Engineer: The target is a bacterial START domain-containing protein, possibly just one domain of it: MSFGKGVKSQNLLDSLHVEDGWIINNILDDGTHFYTKNIKALNQVAVKVSQVTNIFPKYIKSVVMDLDKYGEFLSNSNTMSSSILFLAEEYVDGYQHIRVSLPFFSDRRYCFRMFDQDLPLDSSGAFVEWFLLDENLEYANFLKQNNPEATYINIGSGAWSAKVIDSSRYDISYRLIMDPGGAIPDFLIQKINSISIINLFHDVMSEAKRRATF

The starting design is a 67-residue minibinder: MTLEEALEIINKDPEMKKIFDQYLEWLREKAGLDEEDLEGGKHEEKKRELAEYVIERVRKRQRARRQ

This is the structural model for those sequences.
């Protein structure tokens, strides 16, 4: 039975939010924690990064939602481009293209829908969530005209969450899973995902800190 | 197959060697993989998987060019 890829991506958010199954794999020198979790439905590994910070989640949210500025603060902007496809009242649809310079790999591309919400200062929860969109629906014509040679990624989701520690500190986490398609060895997928999420997390936190001081 | 067997195959085929080296370079520079992960024994199984992947994909490409 073939599942609808867009529906499957939304259901992945539930799996990311369940706390059972996250296994710590590394604690970086700066206190950043890296975790993995096996998602049996996809035979894939999800990744999570977390760090305790005194940065309010609203600043982190503003950075994550600021797709047009990703090229200004992400360290990987030479290999990943980001753009806004549609800005709605309650969500943004975005497009990302990832250049891959490995033999046998095409570039990767995807459209995604991203939601945000404000968290009260004393509340814990997700403040940004996203999932990948089906290539045959809303943006099929856009995709025909933009990077048509790149492999479309149909399955993936992610979430930024905050856990209140006390009045001035939050445990901020970013969780994601993405099925890059193709016959790629699992360990290579895991390494790509782990490095990409850690670097993205640090870039976002650094920019959020900069915005919080201005 | 074993890592040694896979590496022997790769080293005898210039196309395989070139492609395998490209993956190793990518892992070192772009993915941030440390030298211990590539050269040490604790990740030997992962290096073997990469070697086998390269062998399979290069052989498939070579067969396609011969047809």
């Amino acid at each position: 039975m073939s599942f609808g890829k867009g529906v499957k991506s939304q259901n992945l958010l539930d799996s990311l939010h369940v706390e059972d199954g996250w296994i710590i794999n590394n604690i970086l020198d700066d206190g950043t924690h890296f975790y993995t979790k096996n998602i049996k439905a996809l035979n894939q590994v999800a990744v999570k990064v977390s760090q305790v910070t005194n940065i309010f989640p609203k600043y982190i949210k503003s950075v994550v939602m600021d797709l047009d500025k990703y090229g200004e603060f992400l360290s990987n902007s030479n290999t990943m481009s980001s753009s806004i496809l549609f800005l709605a009242e309650e969500y943004v649809d975005g497009y990302q293209h990832i250049r891959v310079s490995l033999p046998f790999f095409s570039d990767r591309r995807y459209c995604f829908r991203m939601f945000d919400q404000d968290l009260p200062l004393d509340s814990s929860g997700a403040f940004v969530e996203w999932f990948l969109l089906d290539e045959n629906l809303e943006y099929a014509n856009f995709l025909k005209q933009n990077n048509p040679e790149a492999t479309y990624i149909n399955i993936g989701s992610g979430a930024w969450s905050a856990k209140v520690i006390d009045s001035s500190r939050y445990d901020i986490s970013y969780r994601l899973i993405m099925d890059p398609g193709g016959a790629i060895p699992d360990f290579l997928i895991q390494k790509i995902n782990s490095i990409s999420i850690i670097n993205l997390f640090h870039d976002v936190m650094s920019e959020a800190k900069r915005r919080a001081t201005f | 197959m074993t890592l040694e067997e896979a590496l022997e195959i790769i080293n005898k085929d210039p196309e395989m060697k070139k492609i395998f080296d490209q993956y190793l370079e990518w892992l070192r520079e772009k993915a941030g993989l440390d030298e211990e992960d590539l050269e040490g024994g604790k990740h030997e199984e992962k290096k073997r998987e990469l070697a086998e992947y390269v062998i399979e994909r290069v052989r498939k490409r070579q067969r396609a060019r011969r047809q």

How does it sit on the target?

Analyst: Every structure and outcome here is a model's prediction, and none has been checked by experiment. The binder lays its second and third helices across a mostly hydrophobic site formed by two target loops and a target helix.

On binder helix 2, Ile19, Gln22 and Tyr23 gather around the target's Pro103, and Tyr23 hydrogen-bonds to its backbone. Trp26 lies against the target's Leu102, Leu188 and Ile192. On binder helix 3, Lys46, Glu49 and Leu50 meet the target's Phe187, Tyr53 rests on the target's Ala183 and Pro185, and Arg57, Val58 and Arg61 surround the target's Phe104.

Engineer: Taking that design as the current lead, and naming substitutions by binder position, what does A31G do?

Analyst: It is predicted to bind about as well. Ala31, on helix 2, only grazes the target's Ile195, and glycine stays just as loosely near the target's Lys191 and Ile195. The lost methyl group apparently contributes little, and the lead stays as it is.

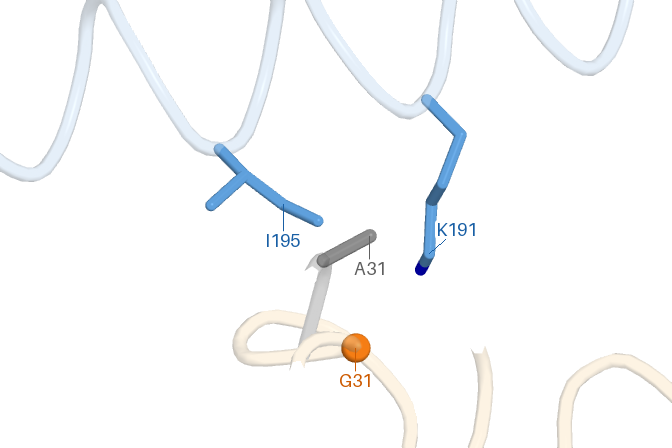
A31G beside the target's Lys191 and Ile195, with the old side chain gray, the new one orange and target residues blue. These views use one predicted model apiece and draw its polar contacts as dashes; the discussion ignores those that don't recur across predictions.

Engineer: And A31M, a longer side chain in the same place?

Analyst: The score again shows no real difference, so Ala31 stays. Methionine does reach the target's Lys191, Ile192 and Ile195. Fixing a flexible side chain in place may cost as much as that packing returns, so extra contact is not automatically a gain.

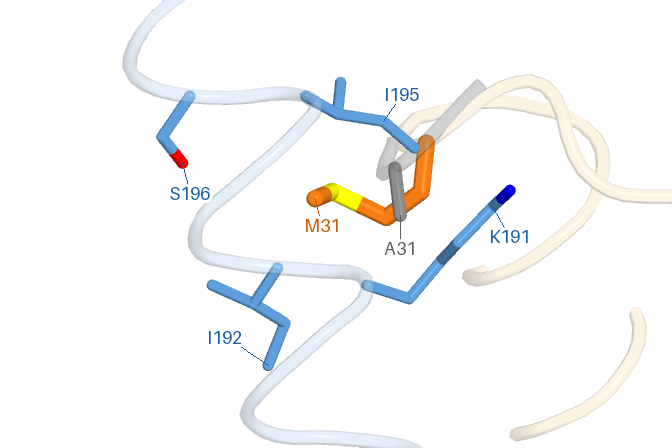
A31M with the target's Lys191, Ile192, Ile195 and Ser196.

Engineer: What happens with R57L?

Analyst: That variant is predicted to bind far worse and is dropped. Arg57, on helix 3, lies against the target's Phe104, but with leucine the binder cannot be placed reliably, so there are no new contacts to read. Leucine might seem a natural partner for an aromatic ring, yet this position may need a longer side chain with a polar tip.

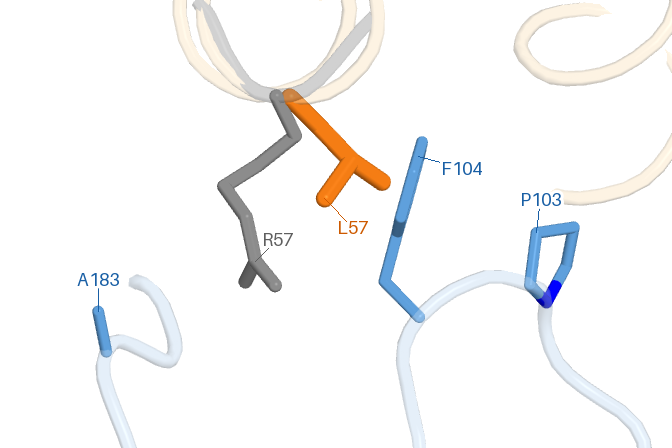
R57L, laid onto the earlier design's pose, with the target's Pro103, Phe104 and Ala183.

Engineer: How does K46Q fare?

Analyst: It is superior by the score and becomes the current lead. Gln46, on helix 3, touches the target's Phe187 just as lysine does. Elsewhere, the binder's Trp26 gains contact with the target's Lys191 and Ile195, while the binder's Leu33 loses Lys191. Removing a positive charge near that target lysine may let the binder settle more comfortably.

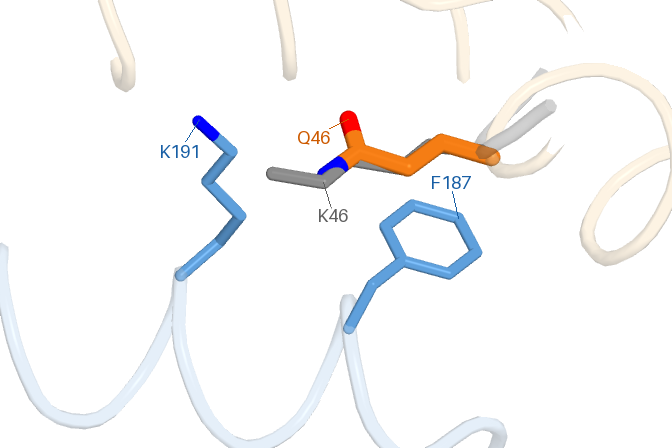
K46Q with the target's Phe187 and Lys191.

Engineer: What about E49S, one helical turn along?

Analyst: It is inferior by a wide margin in the score, and Glu49 is kept. The glutamate lies against the target's Phe187, whereas the serine variant has no dependable docked position. Serine is probably too short to cover that surface, and it also supports a helix less well.

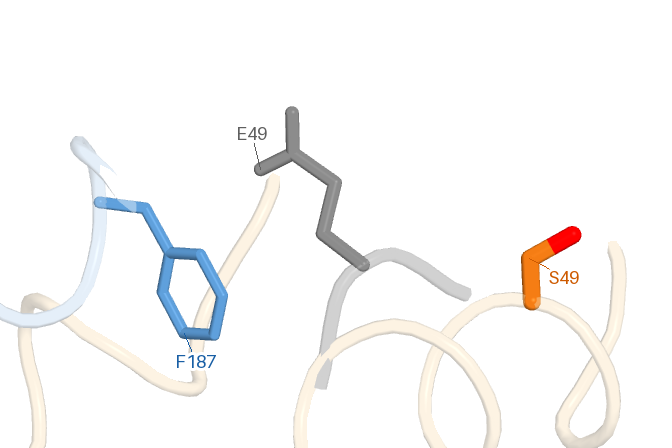
E49S, laid onto the earlier design's pose, with the target's Phe187.

Engineer: Suppose Y23H and Y53T are made together.

Analyst: Predicted binding is far worse, so both tyrosines stay. In the lead, the binder's Tyr23 touches the target's Leu102, Pro103, Phe105 and Leu188 and hydrogen-bonds to the Pro103 backbone, while the binder's Tyr53 covers the target's Pro185. With smaller residues at both positions, no trustworthy arrangement emerges. This pair cannot tell us which substitution is responsible.

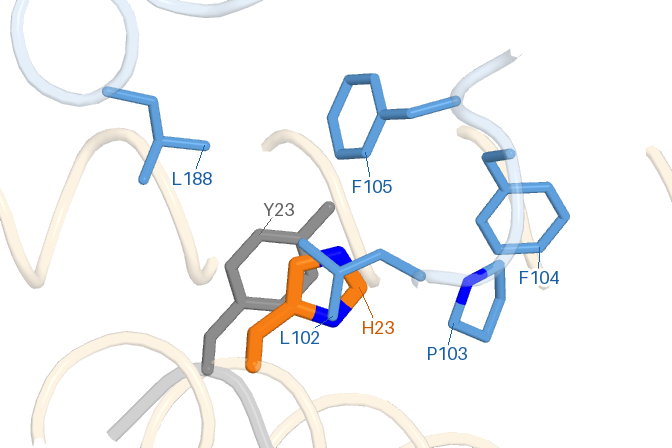
Y23H with the target's Leu102, Pro103, Phe104, Phe105 and Leu188.

Engineer: Back at position 57, what does R57Q give?

Analyst: It comes out level by the score, and the lead keeps arginine. Glutamine maintains the contact with the target's Phe104, although the binder's Tyr23 loses the target's Phe105. Set beside leucine, this suggests that the positive charge is dispensable and that an unbranched stem with a polar end is what counts.

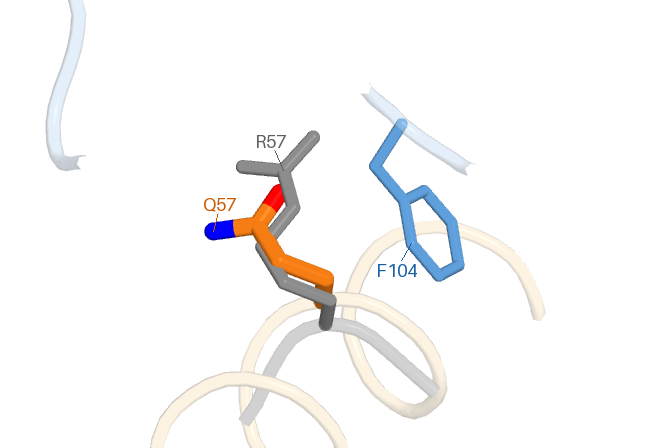
R57Q with the target's Phe104.

Engineer: And R61F, further along helix 3?

Analyst: This variant is predicted to bind better and takes over as the current lead. Both arginine and phenylalanine touch the target's Phe104, but a second aromatic ring plausibly makes a better hydrophobic partner.

The interface also shifts. The binder's Leu27 reaches the target's Phe187, and its Glu49 moves from Phe187 to the target's Pro185. The binder's Tyr53 picks up the target's Phe105 as Tyr23 lets go of it, and the binder's Arg57 loses its packing against Phe104.

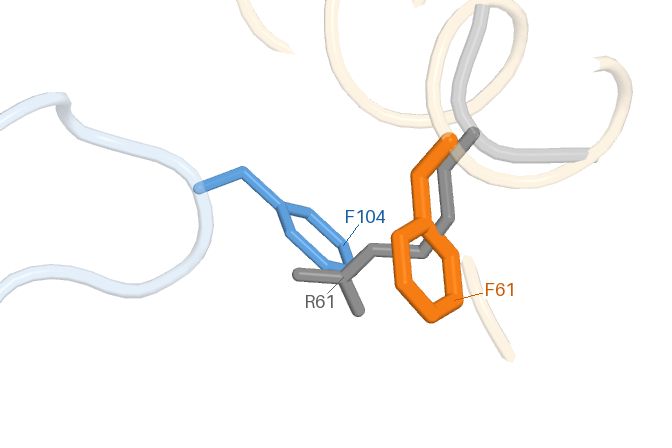
R61F with the target's Phe104, the old binder laid onto the new pose.

Engineer: What is the effect of K30Y?

Analyst: By the score it is greatly inferior, so it is left out. Position 30, on helix 2, only brushes the target's Ile195 with either side chain. Meanwhile the binder's Tyr53 loses the target's Phe105, Ala183 and Ile184, though the binder's Glu49 regains the target's Phe187 and Arg57 regains the target's Phe104. The loosening around Tyr53 may be the cost, but the local contacts do not explain why it happens.

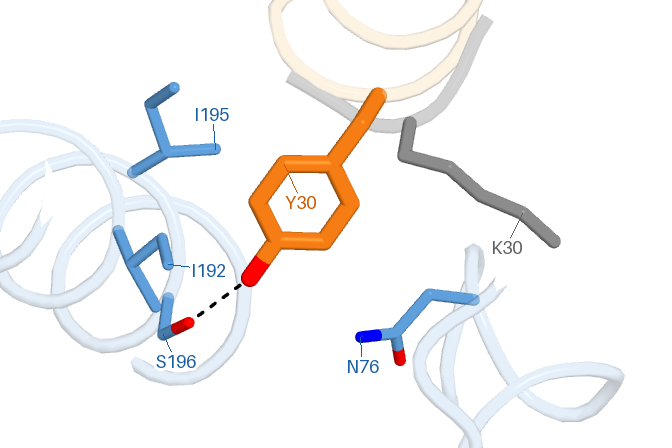
K30Y with the target's Asn76, Ile192, Ile195 and Ser196, the old binder laid onto the new pose.

Engineer: How about W26M?

Analyst: It is predicted to bind worse, and tryptophan stays. The binder's Trp26 spans the target's Leu102, Leu188, Lys191, Ile192 and Ile195, and methionine gives up Leu188 and Ile195. The binder's Leu27 gains packing and a backbone hydrogen bond with the target's Lys191, but the binder's Ala31 loses that lysine and its Glu49 loses the target's Pro185. A slender chain seems unable to cover this patch as the broad indole ring does.

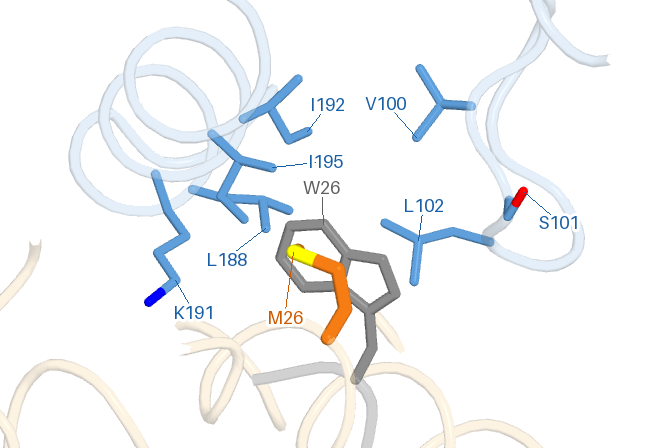
W26M with the target's Val100, Ser101, Leu102, Leu188, Lys191, Ile192 and Ile195.

Engineer: What does Y23N do by itself?

Analyst: The variant is expected to bind far worse and is set aside. The lead's Tyr23 touches the target's Leu102, Pro103 and Leu188 while hydrogen-bonding to the Pro103 backbone. With asparagine, the binder's position becomes uncertain. Asparagine can form hydrogen bonds too, but it probably lacks both the reach and the hydrophobic surface needed here.

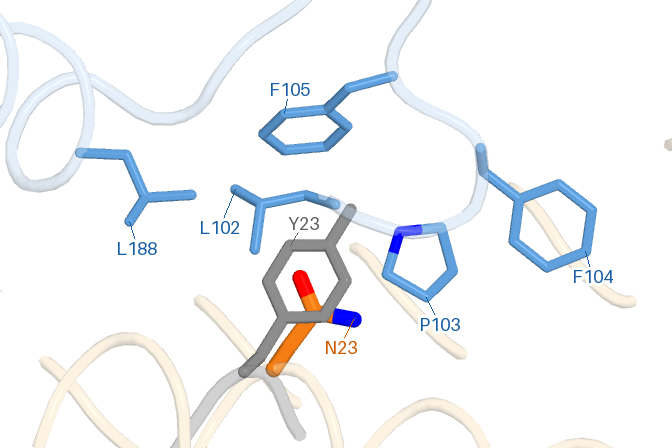
Y23N with the target's Leu102, Pro103, Phe104, Phe105 and Leu188.

Engineer: Returning to position 46, how does Q46D compare?

Analyst: It is inferior by the score, so Gln46 remains. Aspartate still touches the target's Phe187, but the binder's Trp26 loses the target's Leu188, Glu49 loses the target's Pro185, and Tyr53 loses the target's Phe105. With glutamine ahead of both lysine and aspartate, a neutral side chain seems best beside this ring. Aspartate's shortness and poor fit in helices may also matter.

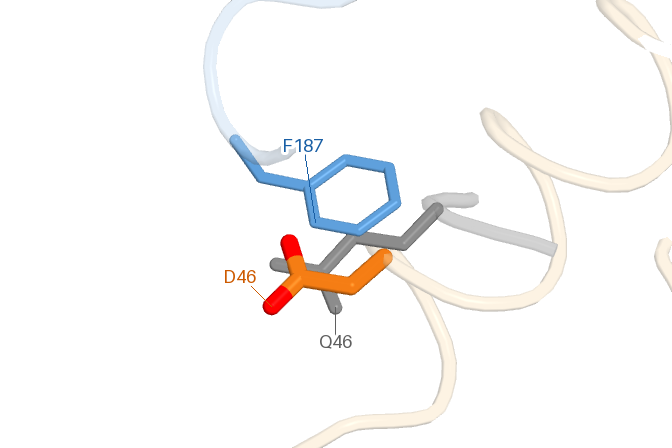
Q46D with the target's Phe187.

Engineer: What comes of Y53L?

Analyst: Far worse binding is predicted, and the lead is unchanged. The binder's Tyr53 bridges both target loops, touching Phe105 in one and Ala183, Ile184 and Pro185 in the other. The leucine variant yields no credible docking, which suggests that hydrophobic character alone is not enough.

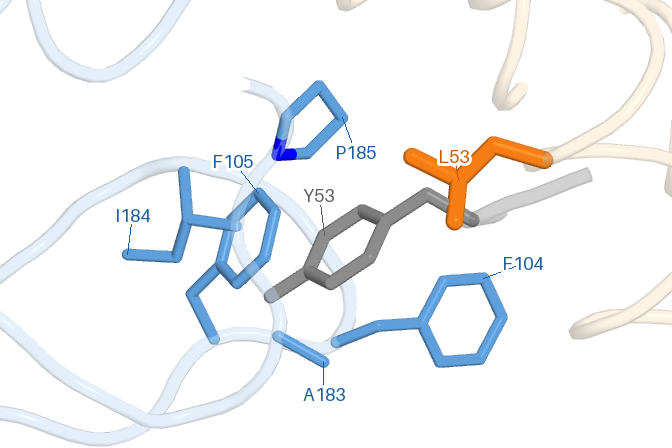
Y53L with the target's Phe104, Phe105, Ala183, Ile184 and Pro185.

Engineer: And W26I?

Analyst: The score makes it heavily inferior, so it is not adopted. Tryptophan links the target's Leu102 to the target helix, and with isoleucine the binder has no well-defined place on the site. Isoleucine is shorter than methionine and branches next to the backbone, so the results at this position fit a need for both reach and breadth.

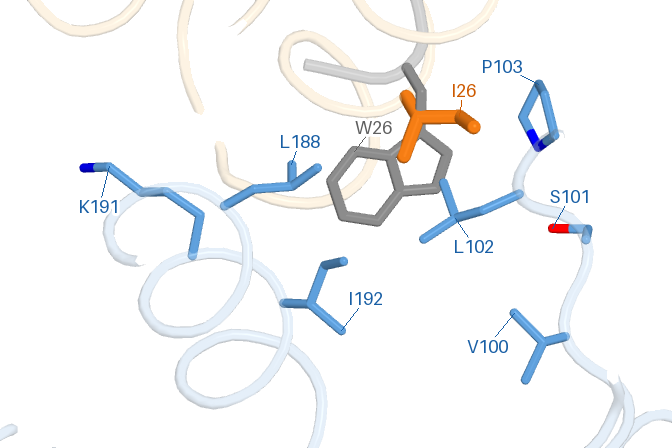
W26I with the target's Val100, Ser101, Leu102, Pro103, Leu188, Lys191 and Ile192.

Engineer: Y53F removes only a hydroxyl group. What follows?

Analyst: It is predicted to bind far worse, and Tyr53 is retained. Phenylalanine keeps the target's Pro185 but loses Phe105, Ala183 and Ile184, and the binder's Glu49 slips off Pro185. The hydroxyl evidently matters, perhaps by extending the ring's reach between the loops. No hydrogen bond from it to the target appears in the lead, so its exact role is unclear.

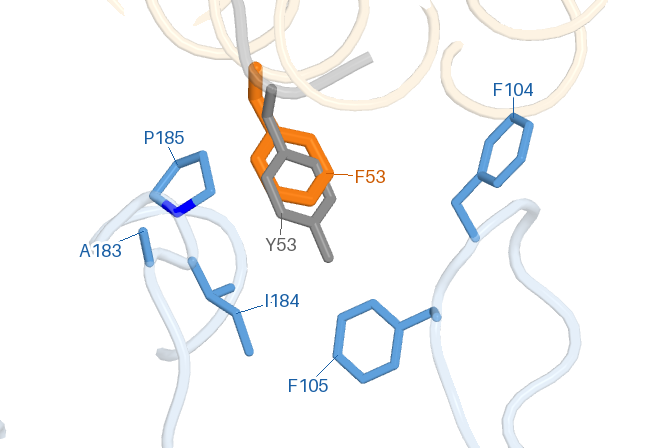
Y53F with the target's Phe104, Phe105, Ala183, Ile184 and Pro185.

Engineer: What about Y23V combined with Y53I?

Analyst: That pair is far inferior by the score, and neither substitution is kept. Short, branched side chains replace the binder's rings at the target's Pro103 and Pro185, and no convincing complex results. The effects cannot be separated, though the outcome agrees with the single substitutions at both positions.

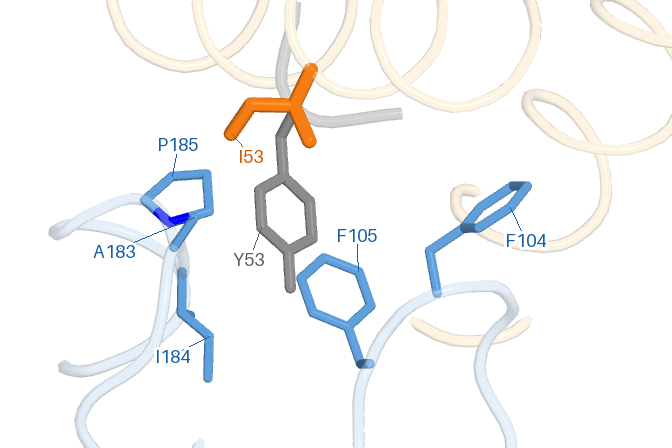
Y53I with the target's Phe104, Phe105, Ala183, Ile184 and Pro185.

Engineer: How does A31G behave now that the lead carries Gln46 and Phe61?

Analyst: Predicted binding is essentially unchanged, and alanine stays. In this lead the binder's Ala31 rests against the target's Lys191, which glycine only skims. That contact appears to be worth little.

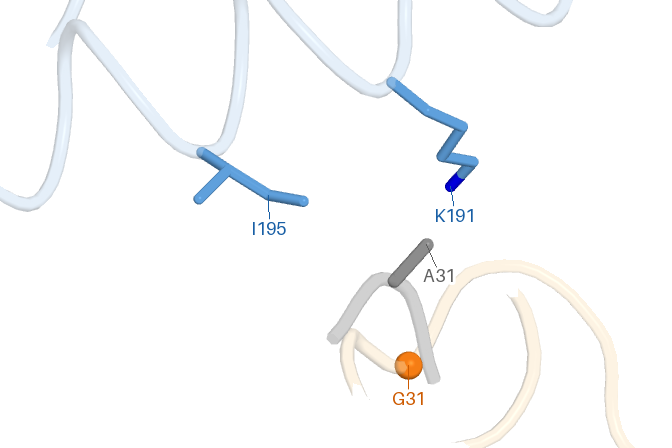
A31G with the target's Lys191 and Ile195.

Engineer: And I19A together with L38F?

Analyst: The variant is predicted to bind better and becomes the current lead. Ala19, on helix 2, keeps isoleucine's contacts with the target's Pro103 and Phe104, and the binder's Glu15 now reaches Phe104 too. Position 38, in a binder loop, makes no lasting contact with the target as either leucine or phenylalanine. Alanine may let helix 2 sit closer, or Phe38 may steady the binder's own fold, but neither substitution can be credited alone.

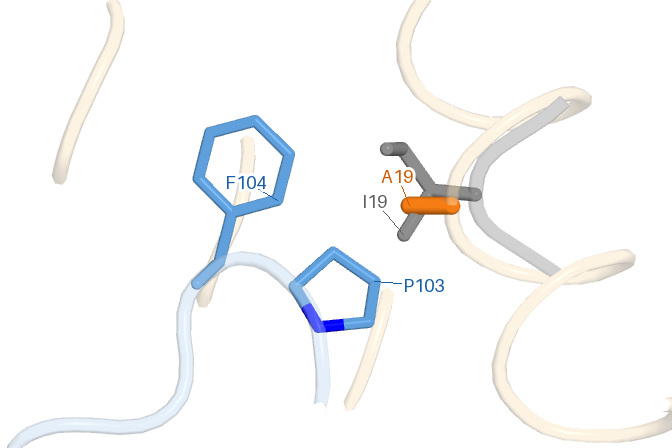
I19A with the target's Pro103 and Phe104.

Engineer: Which design is best overall?

Analyst: The one carrying I19A, L38F, K46Q and R61F: MTLEEALEIINKDPEMKKAFDQYLEWLREKAGLDEEDFEGGKHEEQKRELAEYVIERVRKFQRARRQ

It is predicted to bind far better than the starting design, and its interface is modelled with confidence. In that model, the binder's Arg57 hydrogen-bonds to the target's Ser106 and to the backbone of the target's Phe104.

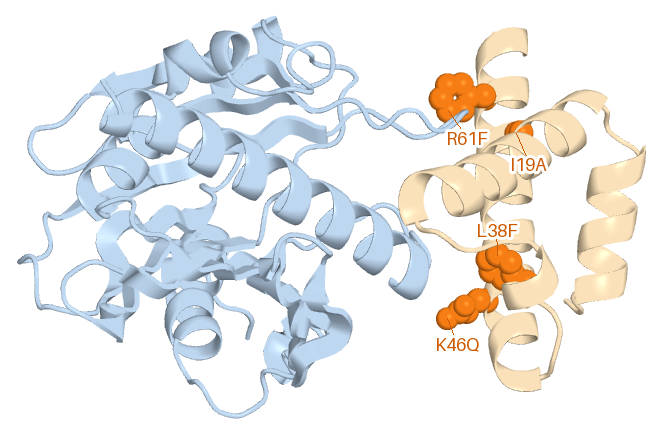
The whole final complex, with the target pale blue, the binder pale orange and the side chains that differ from the start as orange spheres.

Engineer: So what does this target want from a binder?

Analyst: The predictions favor an aromatic core on the binder. Tyr23 supplies a ring and a backbone hydrogen bond at the target's Pro103, Trp26 spreads from the target's Leu102 onto the target helix, and Tyr53 bridges the two target loops, where even phenylalanine falls short.

Around the target's Phe104, they favor phenylalanine at binder position 61 and a long, polar-tipped arginine or glutamine at 57. Near the target's Phe187 and Pro185, they favor neutral glutamine at binder position 46 and glutamate over serine at 49. Alanine at 19 and phenylalanine at 38 are supported only as a pair, while position 31 accepts glycine, alanine or methionine.

The changes they disfavor are shrinking any of the core aromatics, putting a charge at 46, and introducing leucine at 57 or tyrosine at 30. The site is largely hydrophobic, but each position appears to need the right length and shape as well, with polar groups in particular places.